Nanobody Design Against a Bacterial DUF1844 Protein

The target was a bacterial DUF1844 domain-containing protein, possibly a single domain of it.

Target sequence: MVEEKMSQSEMQFIQFVSMLSNSAMQHLGKFINPVTGKIEKSLEAAKATIDLLAMFKEKTKNNLTRREEETLNNSLANLQLNYADEAKREEEKPKGETKKSP

The site comprised helical surfaces and adjoining loops, with hydrophobic side chains set among polar ones. The binder was a 118-residue nanobody, numbered sequentially along its chain.

Starting nanobody: EVQLVESGGGLVQPGGSLRLSCTASGMTSYYGNMGWYRQAPGNQRELAATIFNFNLKIYADSVKGRFTISRDKNTVYLQMNSLKPEDTAVYYCHLMIFLSLLSYSEYWGQGTQVTVSS

Predicted structure:
């Protein structure tokens, strides 16, 4: 009867988080499309996906297993850092924003 | 087309070690989840180990502490130490590629036999 230590629900949750994380990373330009080999960057799509994960964290507060919570928190923290880094890189593309004073 | 090419199976004595490898050909990206499932005769296919985003690793309890999964780009490895007769199974490489929200493709290797016997 108890054949698995991890429930089906827990496995589905972790896989769902992984799915969203991959989508966000692809749109951050960190992962390429695995079939075409091309970058399909969209900061808007990445942000939307990260925001969904943040909403999911809020809505599931106090209702996750330890493994589910660790997975969600780890993924969200990493994605937010990657998003901030990529958004900053996009803001710095125009030279007019960068000032160098001797 | 994505294809999985496994290697590293074989016959080994109890207490021995084997290292499985699997390369996803037909892609230049390293993304999606990769892992290993196994199936012993008369049993359903079960998870042995999988590696997720950000190097998150999940192991079946039956192999935890003895097996180590690792990944280098589109190649996944399974280091199997302290092998037991119960580990005898066909080991299948598994790849799940995520394309968009709730859109994914699954790929399976043809399997590699691991036999742990005296």
């Amino acid at each position: 009867m108890v054949e698995e230590k991890m429930s089906q629900s827990e496995m589905q949750f972790i896989q769902f988080v992984s799915m969203l994380s991959n989508s966000a990373m692809q749109h951050l330009g960190k992962f390429i499309n695995p079939v075409t080999g091309k970058i399909e960057k969209s900061l808007e799509a990445a942000k939307a996906t990260i925001d969904l994960l943040a909403m999911f964290k809020e809505k599931t507060k106090n209702n996750l297993t330890r493994r589910e919570e660790e997975t969600l928190n780890n993924s969200l923290a990493n994605l937010q850092l990657n998003y901030a880094d990529e958004a900053k890189r996009e803001e710095e593309k125009p030279k007019g924003e960068t000032k160098k004073s001797p | 087309e994505v294809q999985l090419v496994e290697s590293g199976g074989g016959l080994v004595q109890p207490g021995g070690s084997l290292r499985l490898s699997c390369t996803a050909s037909g892609m230049t990206s390293y993304y999606g989840n990769m892992g290993w499932y196994r199936q012993a005769p008369g049993n359903q296919r079960e998870l042995a180990a999988t590696i997720f985003n950000f190097n998150l690793k999940i192991y079946a309890d039956s192999v935890k502490g003895r097996f180590t999964i690792s990944r280098d780009k589109n190649t996944v490895y399974l280091q199997m130490n302290s092998l037991k007769p119960e580990d005898t199974a066909v080991y299948y490489c598994h790849l799940m590629i995520f394309l968009s929200l709730l859109s994914y493709s699954e790929y399976w290797g043809q399997g590699t036999q691991v036999t742990v016997s005296s």

Initially, the binder's CDR1 met target Ser18 and the loop at Phe31 and Ile32. CDR2 lay against helical residues from Ile14 to Met25 and from Thr71 to Leu79, while CDR3 reached target residues including Met19 and Pro34. All structures and outcomes here were predicted computationally, without experimental confirmation. Every mutation was in the binder, and each variant was compared with its parent, the best design up to that point.

1. In CDR1, tyrosine 31 was changed to arginine and asparagine 33 to serine. The tyrosine had rested against target Phe31, and the asparagine had hydrogen-bonded to target Ser18. Predicted binding was greatly reduced, and the variant could not be placed reliably. A charge beside the target's aromatic ring or a shortened hydrogen-bonding side chain could have been responsible.

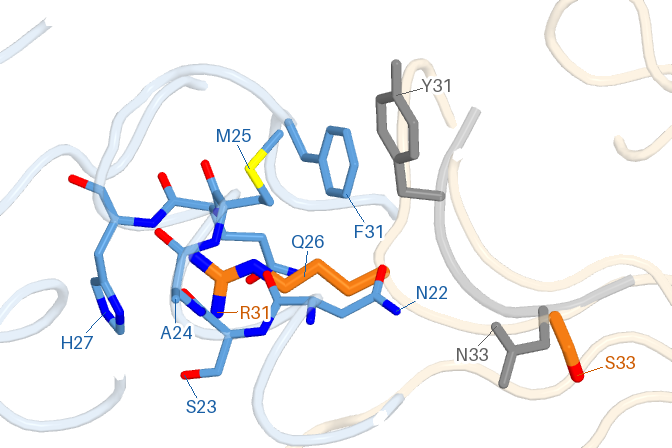
Tyrosine 31 to arginine and asparagine 33 to serine, overlaid on the parent's pose near target Asn22 and Phe31, with old side chains gray, new ones orange and target residues blue. Dashes in these pictures mark polar contacts in a single prediction; the discussion ignores those that don't recur across predictions.

2. Tyrosine 31 to arginine was next combined with glycine 26 to asparagine in CDR1 and leucine 101 to histidine in CDR3. Gly26 had no stable contact, while Leu101 touched target Leu20. The variant underperformed in silico, and its position was uncertain. Arg31 was the common suspect, though a polar histidine may also have been a poor partner for leucine.

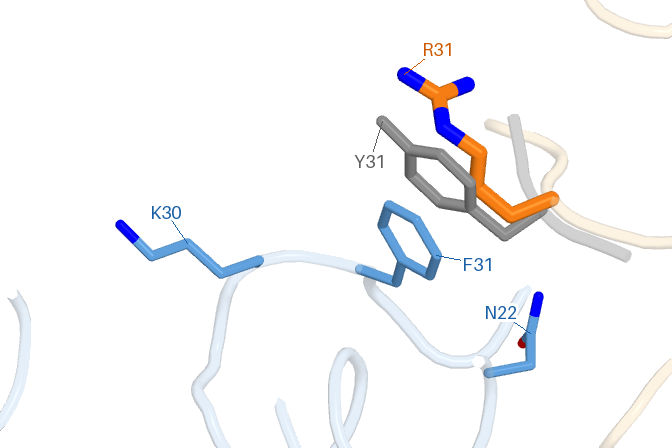
Tyrosine 31 to arginine, near target Asn22, Lys30 and Phe31.

3. Tyrosine 31 to glycine, made alone, removed the ring that lay against target Phe31. Computed binding went up, and this variant became the parent. Gly31 only grazed target Asn22 and Phe31. The gain despite lost contact suggested that a bulky side chain here had hindered the fit of neighboring residues.

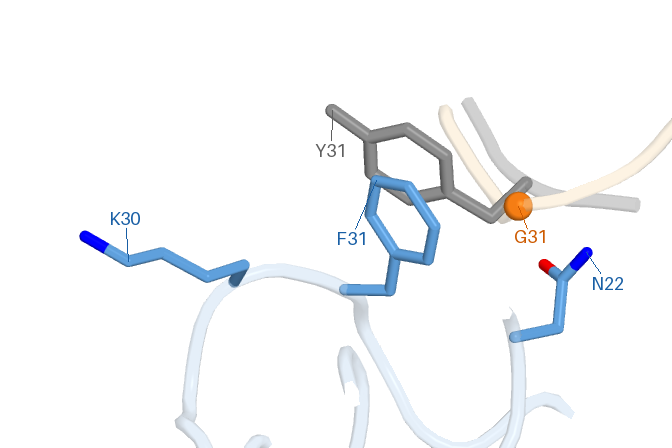
Tyrosine 31 to glycine, near target Asn22, Lys30 and Phe31.

4. This variant carried asparagine 53 to glutamine and leucine 56 to serine in CDR2, with leucine 99 to tyrosine in CDR3. The old residues touched target Phe31, Asn74, and Pro34 with Val35, respectively. Predicted binding was unchanged, so the parent stayed. Gln53 met target Asn22, Tyr99 kept the leucine's partners, and both Ser56 and the backbone of Phe54 hydrogen-bonded to target Asn74. The new bonds may merely have offset lost hydrophobic contact.

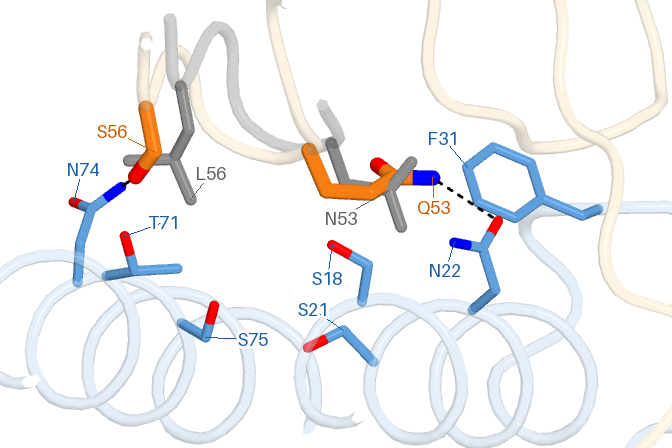
Asparagine 53 to glutamine and leucine 56 to serine, near target Asn22, Phe31 and Asn74.

5. Isoleucine 58 to lysine in CDR2 accompanied isoleucine 97 to valine and phenylalanine 98 to histidine in CDR3. Ile58 had contacted target Met6 and Arg67, Ile97 target Pro34, and Phe98 target Ser18, Met19 and Asn22. The variant ranked far worse, with no dependable binding geometry. Lysine could have been repelled by Arg67, and histidine offered a less hydrophobic ring to Met19, but the effects were not separated.

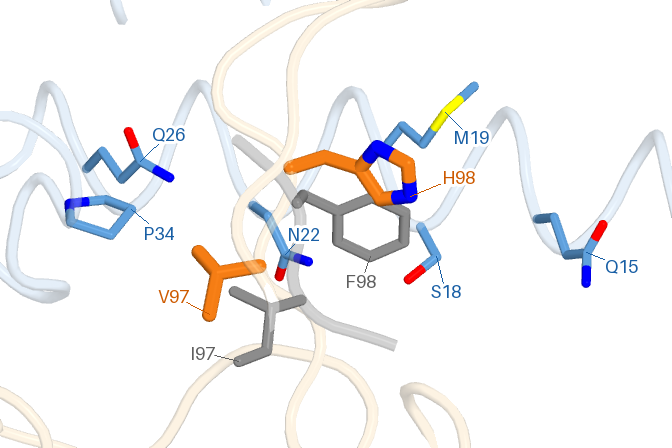
Phenylalanine 98 to histidine and isoleucine 97 to valine, near target Ser18, Met19, Asn22 and Pro34.

6. Phenylalanine 52 to leucine in CDR2 was paired with leucine 102 to phenylalanine in CDR3. Phe52 had lain against target Ile14 and Ser18, whereas Leu102 only brushed Met19. Predicted binding was improved, and both mutations were carried forward. Leu52 retained Ile14, and Phe102 rested against target Phe16 and Met19. The larger ring plausibly covered this hydrophobic patch better, although the smaller residue at 52 may also have helped.

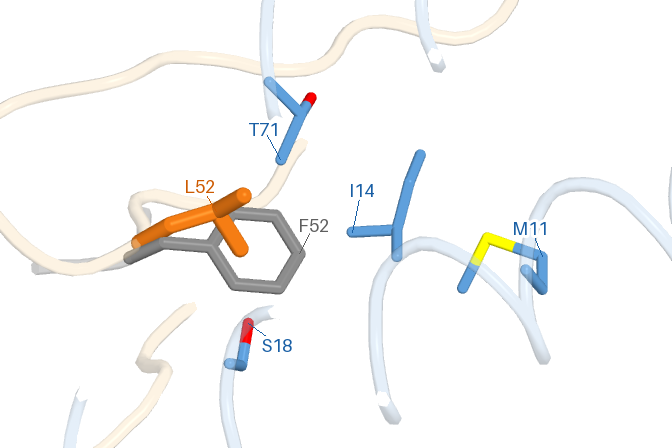
Phenylalanine 52 to leucine, near target Met11, Ile14 and Ser18.

7. Threonine 28 to asparagine altered a CDR1 residue with no consistent target contact. The variant ranked about level with the parent and was not kept. Asn28 likewise found no partner. Contacts from Phe98 to target Gln15 and from Leu99 to target Val35 disappeared, suggesting that both were dispensable.

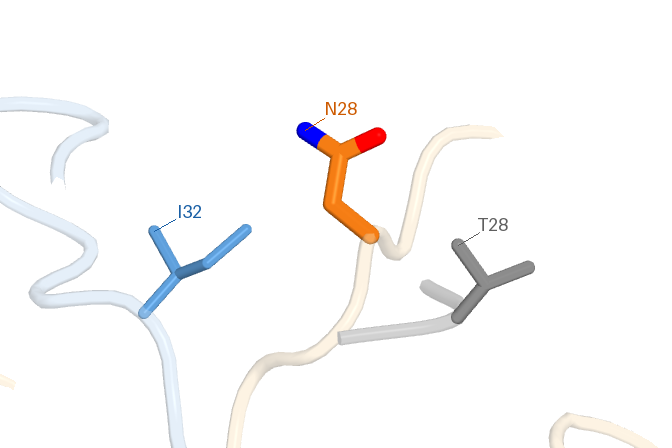
Threonine 28 to asparagine near target Ile32, with the parent overlaid on the variant's pose.

8. Isoleucine 58 to aspartate was combined with leucine 99 to alanine. In this parent, Ile58 touched target Ile14, and Leu99 touched Pro34 and Val35. Computed binding went down sharply. Asp58 formed a salt bridge with target Arg67 but lost Ile14, while Ala99 only skimmed the target loop. The salt bridge apparently could not compensate for giving up hydrophobic side chains at these two positions.

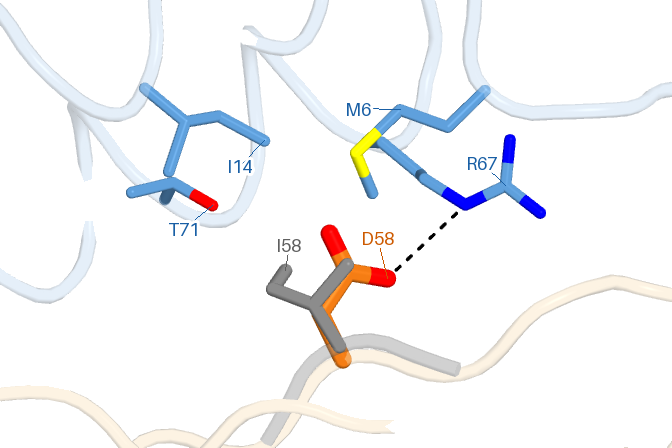
Isoleucine 58 to aspartate, near target Met6, Ile14 and Arg67.

9. Leucine 99 to isoleucine moved the branch point of the side chain facing target Pro34 and Val35. Predicted binding held steady, and the leucine was retained. Ile99 touched the loop only lightly, and Ile97 lost target Pro34. Close contact here therefore seemed unnecessary, casting suspicion on Asp58 in the previous variant, though alanine was never tested alone.

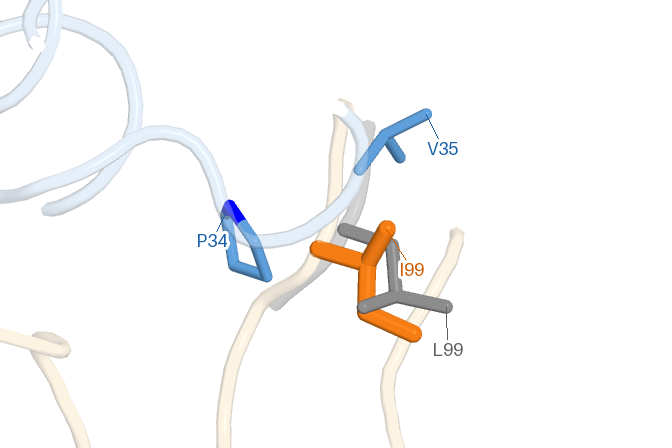
Leucine 99 to isoleucine, beside target Pro34 and Val35.

10. Isoleucine 97 to valine, now by itself, shortened a side chain resting on target Pro34. The variant performed much like the parent in silico and was set aside. Val97 still reached the proline. This tolerance pointed to Lys58, His98 or both as the likelier cause of the loss in variant 5.

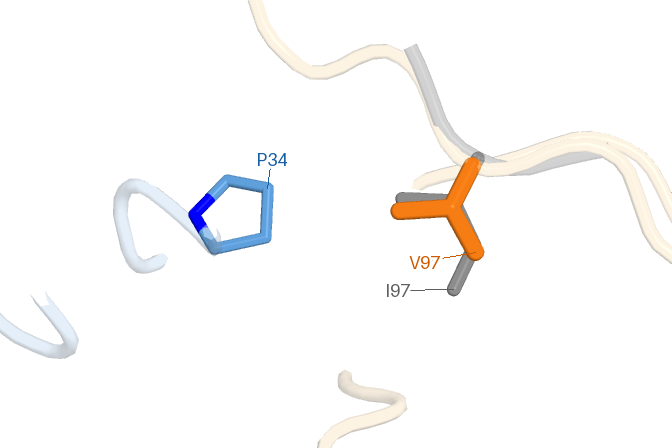
Isoleucine 97 to valine, beside target Pro34.

11. Phenylalanine 54 to tyrosine added a hydroxyl to a CDR2 ring nestled among target Met25, Ser75, Asn78 and Leu79. Predicted binding fell steeply. Tyr54 lost all of these partners and merely grazed target Phe31, while Phe102 lost target Met19. The pocket probably had neither room nor a suitable hydrogen-bond partner for the hydroxyl.

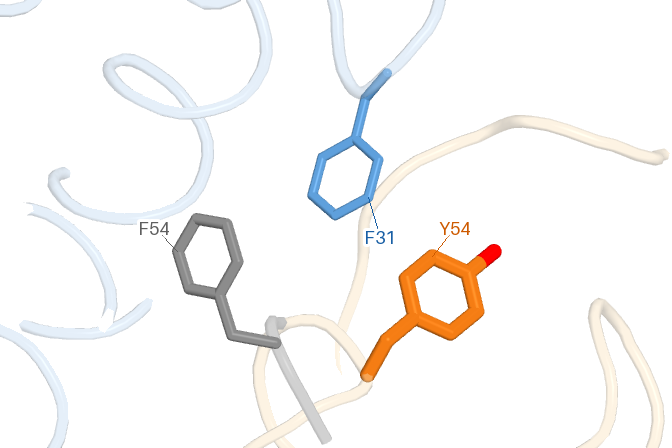
Phenylalanine 54 to tyrosine near target Phe31, with the parent overlaid on the variant's pose.

12. Isoleucine 58 to phenylalanine enlarged the side chain touching target Ile14. The ranking hardly moved, and the parent stood. Phe58 reached target Met6 and Arg67 as well as Ile14, but Phe102 lost target Met19. Position 58 seemed to accept either hydrophobic shape, whereas both variants with a charge there had fared much worse.

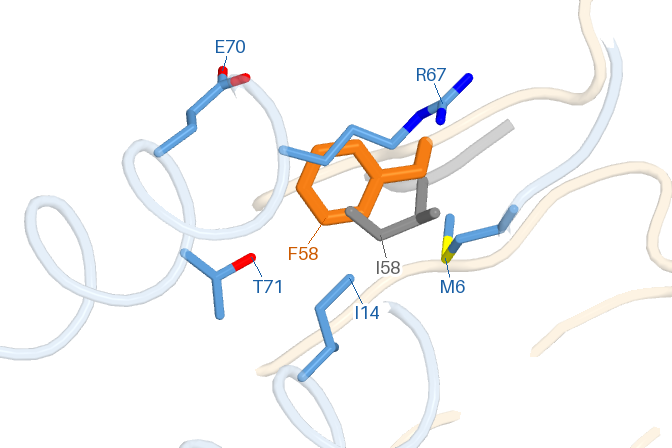
Isoleucine 58 to phenylalanine, near target Met6, Ile14 and Arg67.

13. Glycine 32 to aspartate in CDR1 was made with asparagine 53 to aspartate in CDR2. Gly32 had lightly touched target Asn22, and Asn53 had lain against target Phe31. Computed binding stayed about the same, and neither mutation was kept. Asp32 remained marginal, while Asp53 hydrogen-bonded to target Ser21. Polar neighbors may have accommodated the charges, with the new bond balanced by CDR3 contacts lost at target Gln15, Pro34 and Val35.

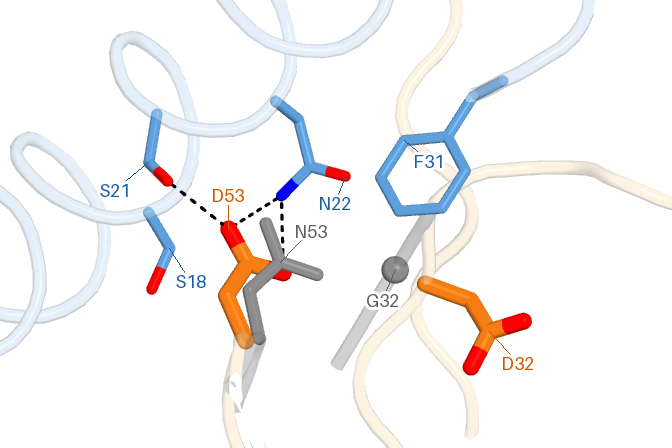
Asparagine 53 to aspartate and glycine 32 to aspartate, near target Ser21, Asn22 and Phe31.

14. The next mutations were tyrosine 30 to threonine, glycine 31 to phenylalanine and phenylalanine 54 to valine. Tyr30 in CDR1 had contacted target Ile32 and Pro34, Gly31 had brushed target Asn22 and Phe31, and Phe54 had occupied the pocket by target Met25 and Leu79. This variant underperformed badly in silico and could not be positioned with confidence. Valine probably underfilled the pocket, but restored bulk at 31 or the missing ring at 30 could also have contributed.

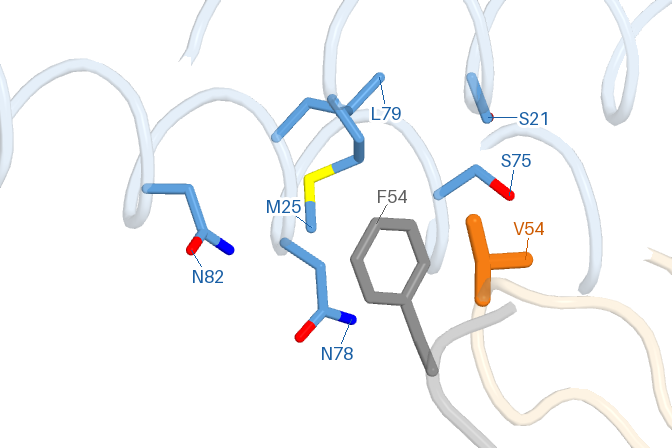
Phenylalanine 54 to valine, overlaid on the parent's pose near target Met25, Ser75, Asn78 and Leu79.

15. Tyrosine 104 to phenylalanine removed a hydroxyl from a CDR3 residue in faint contact with target Gln15. Predicted binding was essentially unchanged, leaving the parent in place. Phe104 made the same slight contact, so the hydroxyl appeared to contribute little.

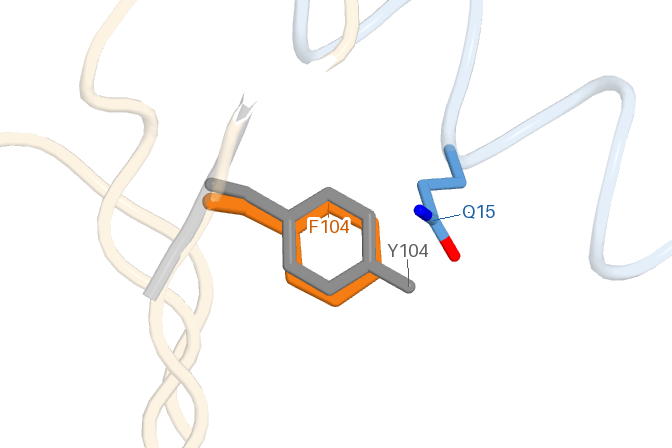
Tyrosine 104 to phenylalanine, beside target Gln15.

16. Serine 29 to phenylalanine and glycine 31 to asparagine in CDR1 were joined by leucine 56 to isoleucine in CDR2. Ser29 had touched target Ile32 and shared a backbone hydrogen bond with it, Gly31 had grazed target Asn22 and Phe31, and Leu56 had met target Asn74. The variant outperformed the parent in silico, and all three mutations were kept. Phe29 lost the backbone bond but covered target Ile32 and Pro34. Asn31 hydrogen-bonded to target Asn22 and rested against Phe31, while Ile56 retained Asn74. Broader hydrophobic coverage and a compact polar residue at 31 were plausible reasons, though no mutation was isolated.

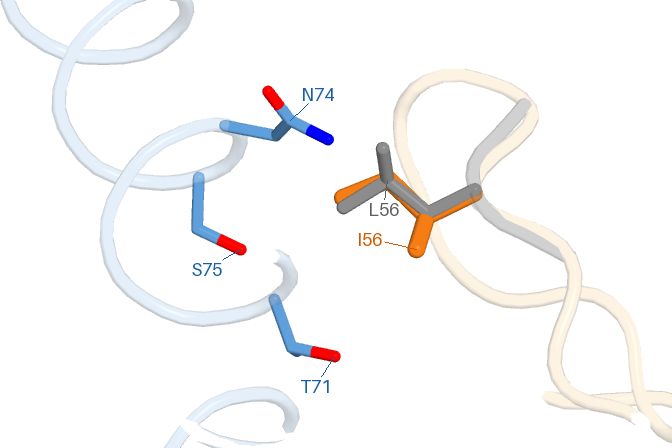
Leucine 56 to isoleucine, near target Thr71, Asn74 and Ser75.

Variant 16 was the best design overall, carrying Phe29, Asn31, Leu52, Ile56 and Phe102. It ranked far better than the starting nanobody, and its interface was predicted with moderate confidence.

Final nanobody: EVQLVESGGGLVQPGGSLRLSCTASGMTFYNGNMGWYRQAPGNQRELAATILNFNIKIYADSVKGRFTISRDKNTVYLQMNSLKPEDTAVYYCHLMIFLSLFSYSEYWGQGTQVTVSS

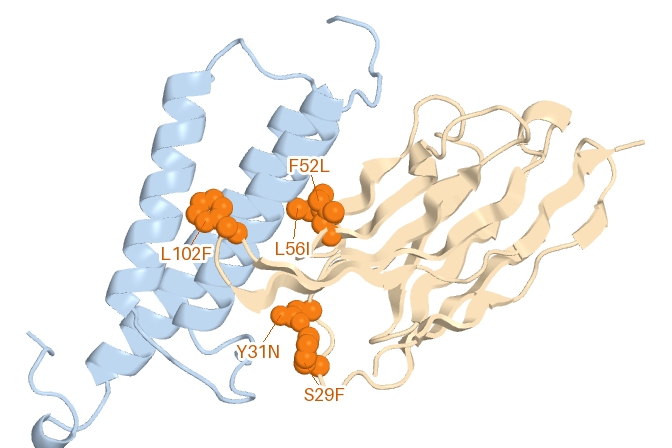
The final complex, with the target pale blue, the binder pale orange and side chains that differ from the start as orange spheres.

The predictions favored a hydrophobic interface supported by a few hydrogen bonds. The clearest preference was for phenylalanine at binder position 54, in the pocket formed by target Met25, Ser75, Asn78 and Leu79. The best design also set Phe98 and Phe102 against target Met19, Leu101 against Leu20, Leu52 and Ile58 against Ile14, and Phe29 against Ile32 and Pro34. Binder position 31 did best with glycine or a compact asparagine reaching target Asn22, while binder Asn33 bonded to target Ser18. Positions 28, 32, 53, 56, 97, 99 and 104 tolerated some substitution.

The predictions argued against tyrosine at 54 and bulk at 31. With less certainty, because the mutations came in groups, they also disfavored valine at 54, either charge at 58, histidine at 98 or 101, and serine at 33.